# Designing a nanobody against a DUF2185 protein

The target is a DUF2185 domain-containing protein from Pseudomonadota.

Target sequence: MNPWPFSDPPNIAVIANKNFFTGDNWIAYVSHDEDDGGWQFHGPESNPSESDMVLVSLASIAEHDPNVCALADLPLGWRAWRDTKESIWQRAPA

Starting nanobody, numbered sequentially along the chain: QVQLVETGGGLVQPGGSLRLSCTASGFTVSENMMTWYRQAPGKQRELVAVIGAKNGTTNYTDSVRGRFTISRDNTKNMVYLQMNSLKPEDTAVYYCNVKGSKSWGQGTQVTVSS

All structures and binding outcomes here are computational predictions, and none has been measured.

## The CDR loops and the target's acidic residues

The A53L variant is built from the starting design and is predicted to be much the weaker binder. Ala53, in the binder's CDR2, hydrogen-bonds through its backbone to target Glu50. With leucine there, no reliable complex emerges, perhaps because the larger side chain disturbs the loop's approach.

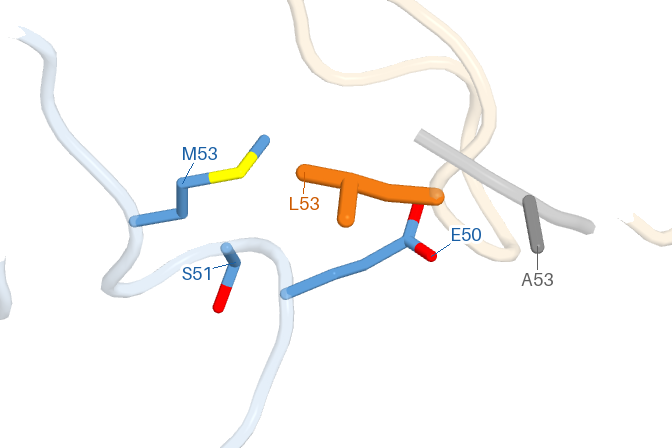
A53L overlaid on the earlier pose, with the old side chain gray, the new one orange, and target Glu50, Ser51 and Met53 blue. These views use one predicted model apiece and draw its polar contacts as dashes; a bond that most other predictions lack is treated as absent in the text.

A53P, T57A and K99R together likely make a far poorer binder, with no dependable binding position. Originally, binder Ala53 and Thr57 meet target Glu50, while Lys99 in CDR3 forms salt bridges with target Asp33, Asp35 and Asp36. Any of the substitutions could contribute.

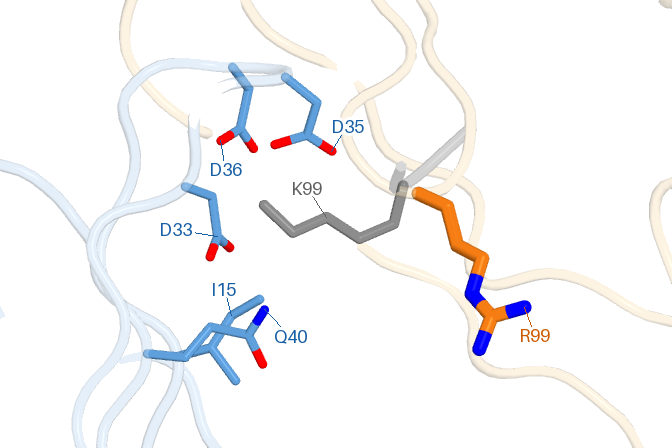
K99R overlaid on the earlier pose, near target Asp33, Asp35 and Asp36.

Combining M33Y, A53D and K102Y appears detrimental to predicted binding. Tyr33 in CDR1 keeps methionine's contact with target Met53 and also reaches Glu50. However, binder Asp53 brings a negative charge close to that glutamate, and Tyr102 packs against target Glu34 and Asp35 without lysine's salt bridge to Glu34. The electrostatic costs plausibly outweigh the added packing.

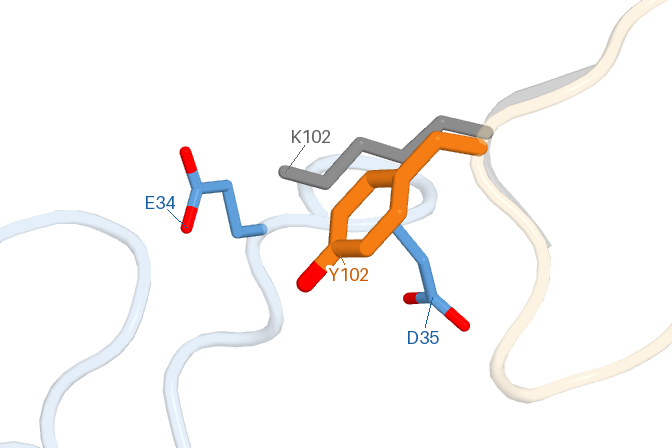
K102Y beside target Glu34 and Asp35.

The V50K, N59W and K99Q variant is computed to bind much more weakly and cannot be placed reliably. Binder Val50 normally rests on target Met53 and Leu55, a nonpolar setting ill suited to lysine. Tryptophan replaces an asparagine bonded to the target backbone, and glutamine removes the charge facing the aspartates.

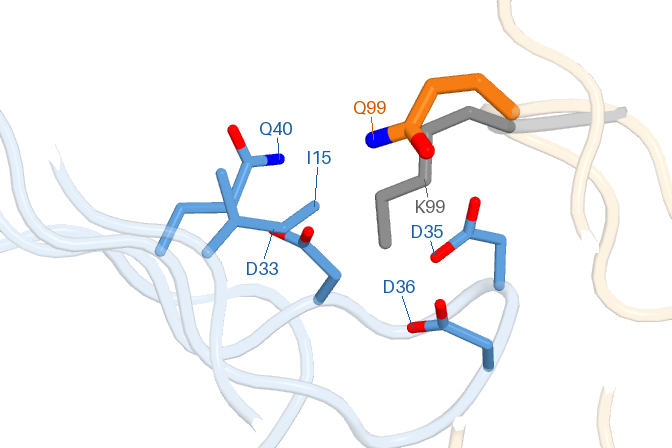
K99Q overlaid on the earlier pose, near target Asp33, Asp35 and Asp36.

K99H alone likely gives a far poorer binder, again without a convincing complex. Histidine is shorter than lysine and mostly uncharged at neutral pH, so it probably cannot sustain the salt bridges.

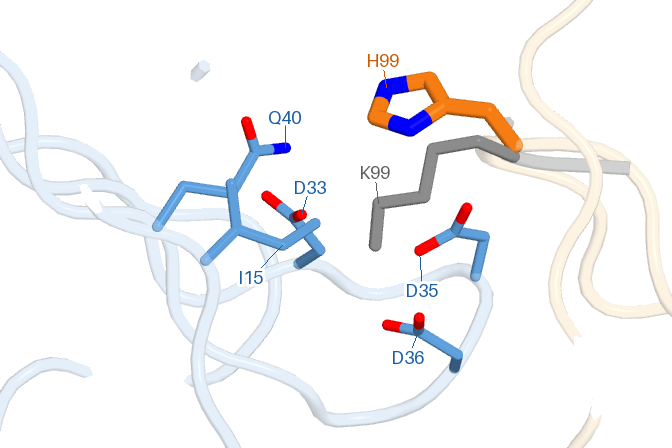
K99H overlaid on the earlier pose, facing target Asp33, Asp35 and Asp36.

Together, V50L, G52K and K99Y appear highly detrimental to modelled binding, leaving the pose uncertain. Leucine enlarges the side chain against target Met53 and Leu55, lysine replaces a glycine that only grazes target Glu50 and Met53, and tyrosine offers the aspartates no countercharge.

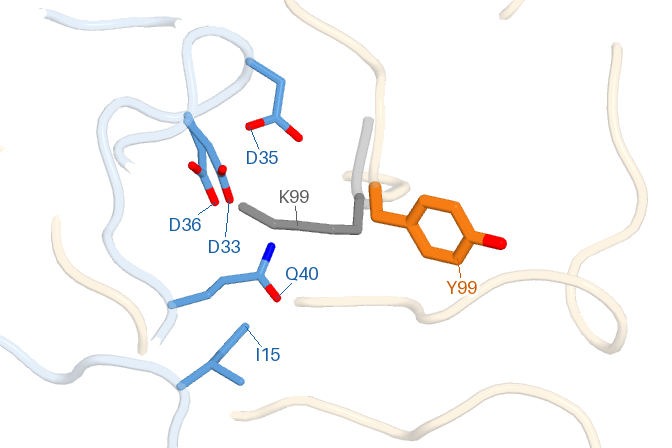
K99Y overlaid on the earlier pose, near target Asp33, Asp35 and Asp36.

The single K99R variant is predicted to be much the weaker binder and has no settled pose. Arginine keeps the positive charge, so charge alone seems insufficient. Lysine's compact ammonium group may fit among the target's aspartates where a broad, flat guanidinium group cannot.

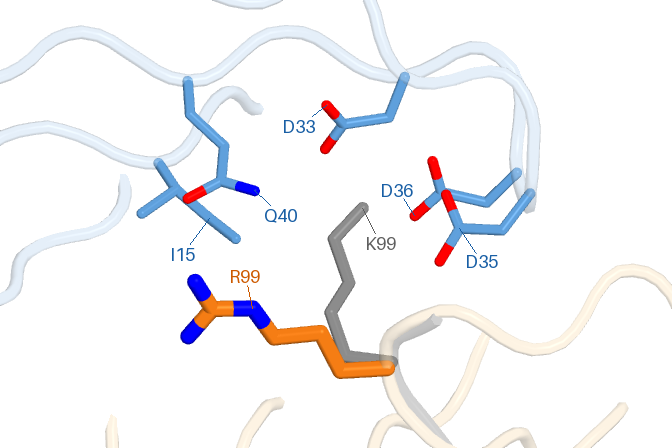
K99R overlaid on the earlier pose, with target Ile15, Asp33, Asp35, Asp36 and Gln40.

## Around target Glu50 and Asp35

T57N likely makes a poorer binder than the best design so far, which is still the starting sequence. Binder Thr57 packs against target Glu50, whereas the asparagine variant has no trustworthy pose. Threonine's branched shape may support that packing.

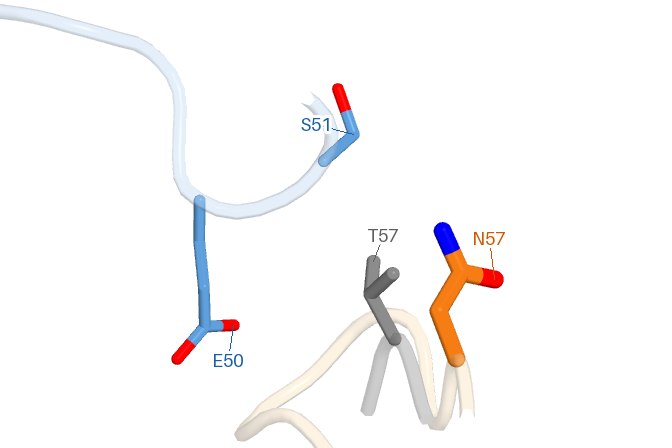
T57N near target Glu50 and Ser51.

The combination of K54I, T57E and K99R appears very harmful to predicted binding, and no clear complex forms. Near target Glu50, it removes a positive charge and adds a negative one, although K99R is enough by itself to cause a large loss.

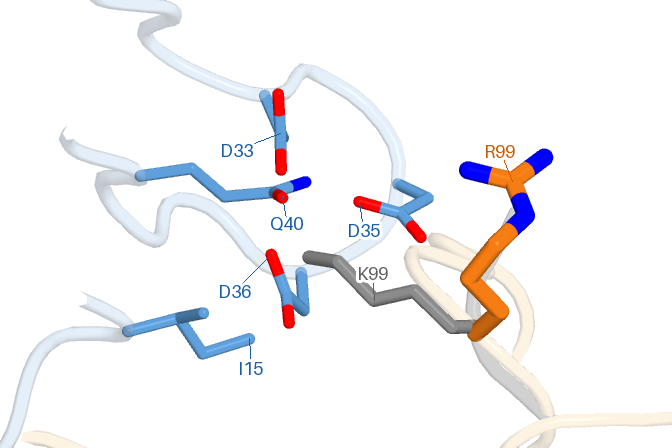
The K99R substitution overlaid on the earlier pose, beside target Asp33, Asp35 and Asp36.

The V50W, A53R and T57L variant is expected to bind far more weakly. All three substitutions enlarge residues that meet target Glu50, Met53 or Leu55. Crowding is a reasonable inference, though there is no reliable pose to confirm it.

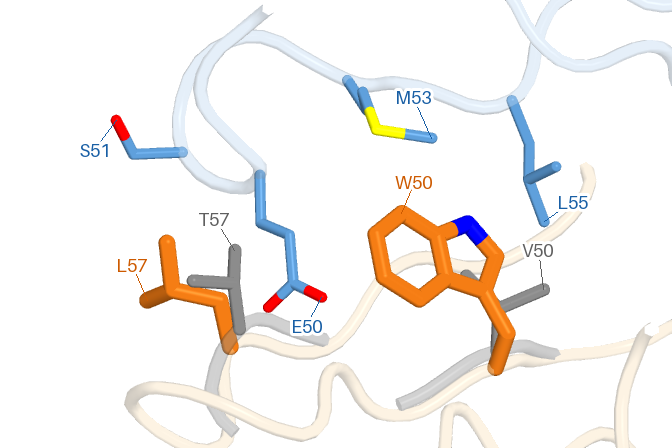
V50W and T57L with target Glu50, Ser51, Met53 and Leu55.

K54R likely yields a much poorer binder, whose placement is uncertain. Binder Lys54 only brushes target Glu50 and arginine preserves its charge, so the contacts do not explain the loss.

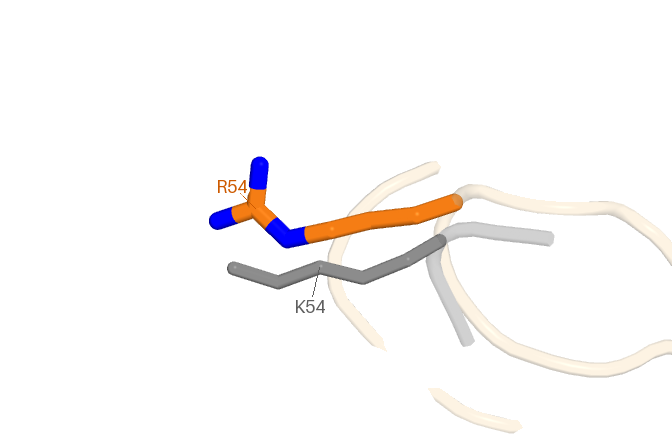
K54R, with no target residue near enough to draw.

N55Q, G100P and S101G together appear inconsequential for predicted binding. Binder position 55 loses its backbone hydrogen bond to target Glu50. In CDR3, the backbone bond to target Asp35 passes from position 100, where proline has no amide hydrogen, to Gly101, and Lys102 loses its contacts with target Glu34 and Asp35. The relocated bond may partly compensate, but the substitutions are not kept.

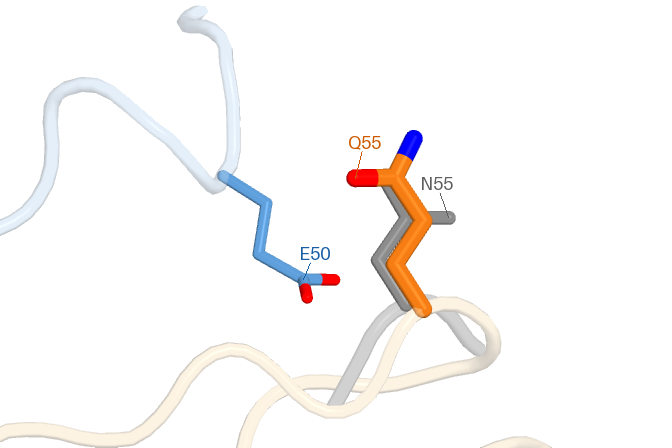
N55Q beside target Glu50.

The N55S variant is modelled as neither stronger nor weaker, and is also set aside. Serine keeps the backbone bond to target Glu50 and adds one from its hydroxyl, while binder Gly56 loses its own bond to that residue. The exchange may roughly balance.

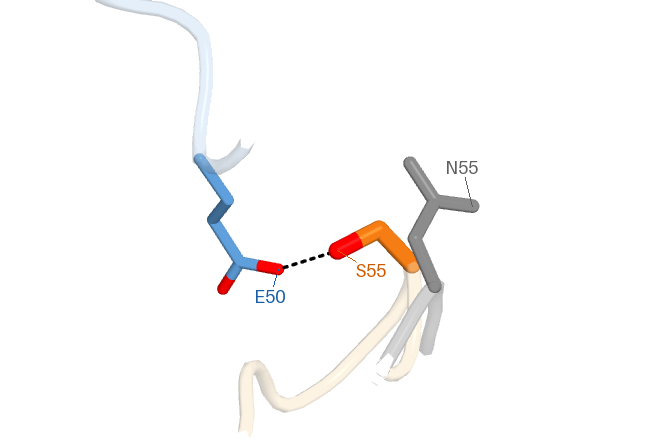
N55S beside target Glu50.

M33W, T57H and G100K likely make a far poorer binder, with no well-defined complex. Rings replace the side chains resting on target Met53 and Glu50, and lysine replaces the glycine bonded to target Asp35. Added bulk or lost backbone freedom could be responsible.

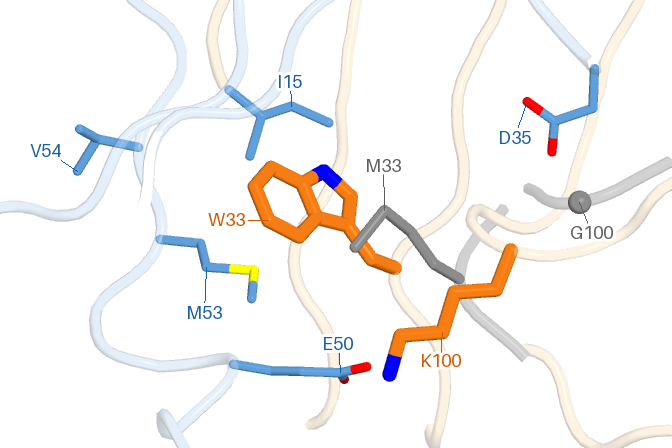
M33W and G100K with target Ile15, Asp35, Glu50, Met53 and Val54.

## CDR2 and the surface around target Met53

N59Y appears strongly detrimental to computed binding. Binder Asn59 hydrogen-bonds to the backbone of target Met53 and packs against Val54. Tyrosine gives no dependable pose, possibly because its ring is too large to sit so close to this strand.

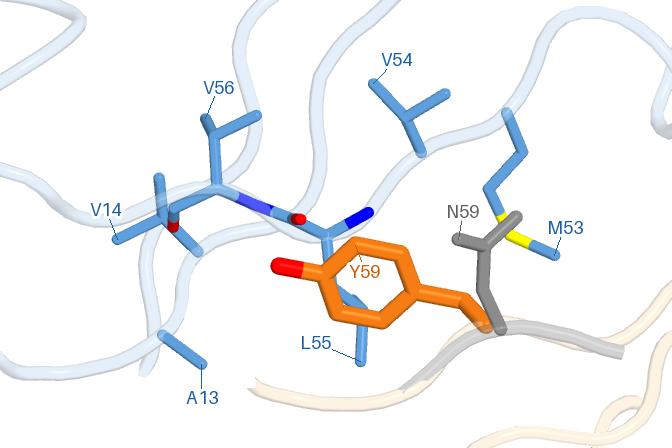
N59Y overlaid on the earlier pose, near target Ala13, Met53, Val54 and Leu55.

The N59T variant is predicted to be the stronger binder and becomes the best design so far. Threonine gives up the hydrogen bond but packs against target Met53 and Leu55, and binder Thr61 also gains contact with Leu55. A small, branched side chain with a methyl group seems to suit this nonpolar strand.

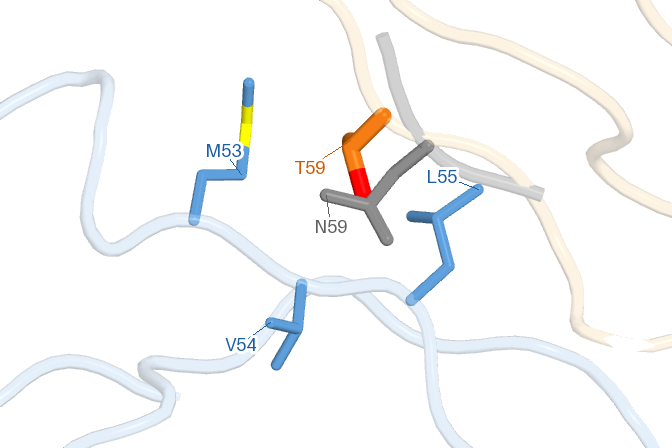
N59T against target Met53, Val54 and Leu55.

G52W, added to the N59T design, likely makes a far poorer binder. Where glycine scarcely reaches target Glu50, tryptophan packs against both Glu50 and Met53. However, binder Met33 and Val50 lose contact with target Met53, and framework Gln44 with target Pro9. The ring may be displacing its neighbours.

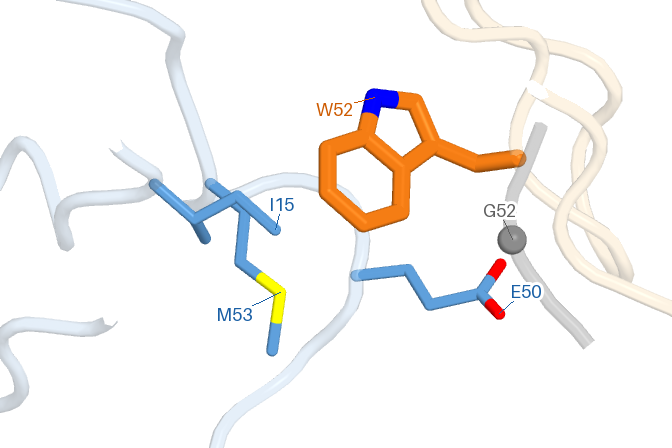
G52W with target Ile15, Glu50 and Met53.

Adding M33R, G52W and N55T to the N59T design appears highly beneficial to predicted binding, and all three are carried forward. Binder Trp52 now lies against target Ile15 as well as Glu50 and Met53. Binder Arg33 gives up methionine's packing on Met53 and only skims target Ile15 and Gln40, while Thr55 keeps the backbone bond to target Glu50 and adds a side-chain bond.

Elsewhere, binder Gln44 trades target Pro9 for a hydrogen bond to Asp8, and binder Lys99 gains packing against target Asp35. Binder Val50 and Thr57 lose their packing on target Met53 and Glu50, respectively. Since G52W alone is harmful, its effect depends on its companions. Replacing Met33 may make room for the ring, but no variant separates M33R from N55T.

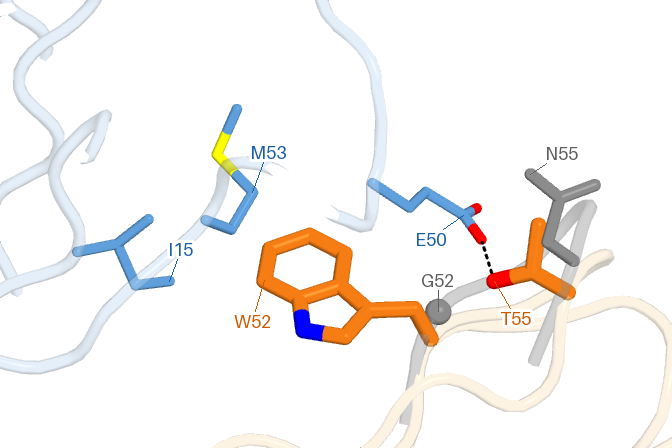
G52W and N55T with target Ile15, Glu50 and Met53.

The G56L variant, built from this new design, is predicted to be much the weaker binder and is discarded. Binder Gly56 lightly touches target Glu50, whereas leucine makes no consistent contact, and the bond from binder Gln44 to target Asp8 disappears. Glycine may permit a loop conformation that leucine strains.

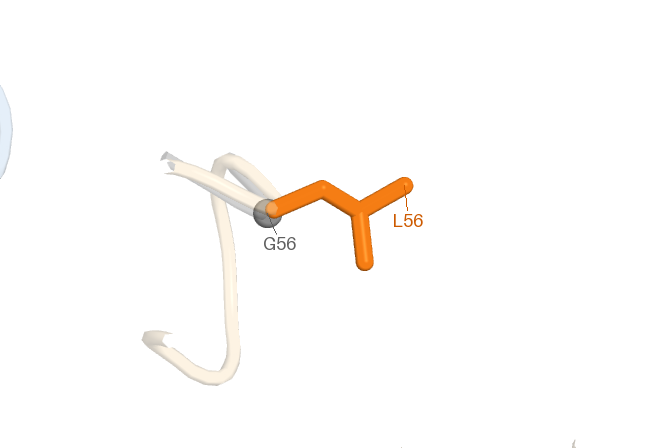
G56L, with no target residue near enough to draw.

## The interface as a whole

The best design overall carries M33R, G52W, N55T and N59T. It is predicted to bind far better than the starting nanobody, through a confidently modelled interface.

Final sequence: QVQLVETGGGLVQPGGSLRLSCTASGFTVSENRMTWYRQAPGKQRELVAVIWAKTGTTTYTDSVRGRFTISRDNTKNMVYLQMNSLKPEDTAVYYCNVKGSKSWGQGTQVTVSS

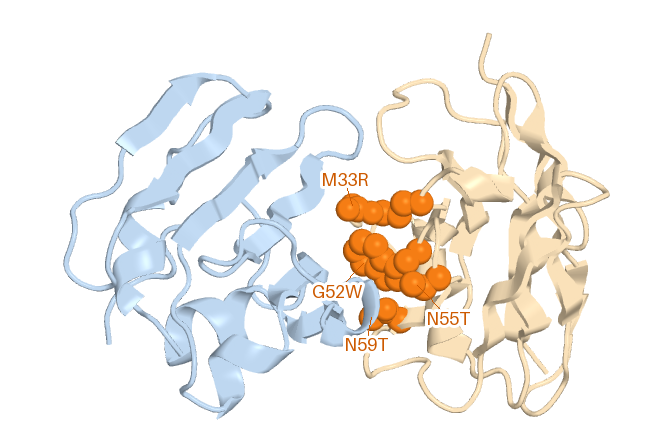
The final complex, with the target pale blue, the binder pale orange and the substituted side chains as orange spheres.

At the target's acidic stretch, the predictions favor lysine at binder position 99, which pairs with target Asp33 and Asp35 in the final design. Every variant replacing it fares much worse, even with arginine. Around it, binder Gly100 bonds to target Asp35, Lys102 pairs with target Glu34, and framework Tyr37 and Trp104 meet target Asp36.

At the nonpolar surface of target Ile15, Met53, Val54 and Leu55, they favor compact side chains at binder Val50 and Thr59, supported by framework Leu47 and Thr61. Tryptophan suits binder position 52 when accompanied by Arg33 and Thr55. Target Glu50 is held by the backbone of binder Ala53 and by the backbone and small hydroxyl side chain of Thr55.

The predictions argue against bulky residues at binder positions 53, 56 and 59, against arginine at 54 and asparagine at 57, and against introducing Trp52 alone. Less certainly, because the evidence comes from combined substitutions, they also discourage enlarging binder Val50 or placing negative charge beside target Glu50.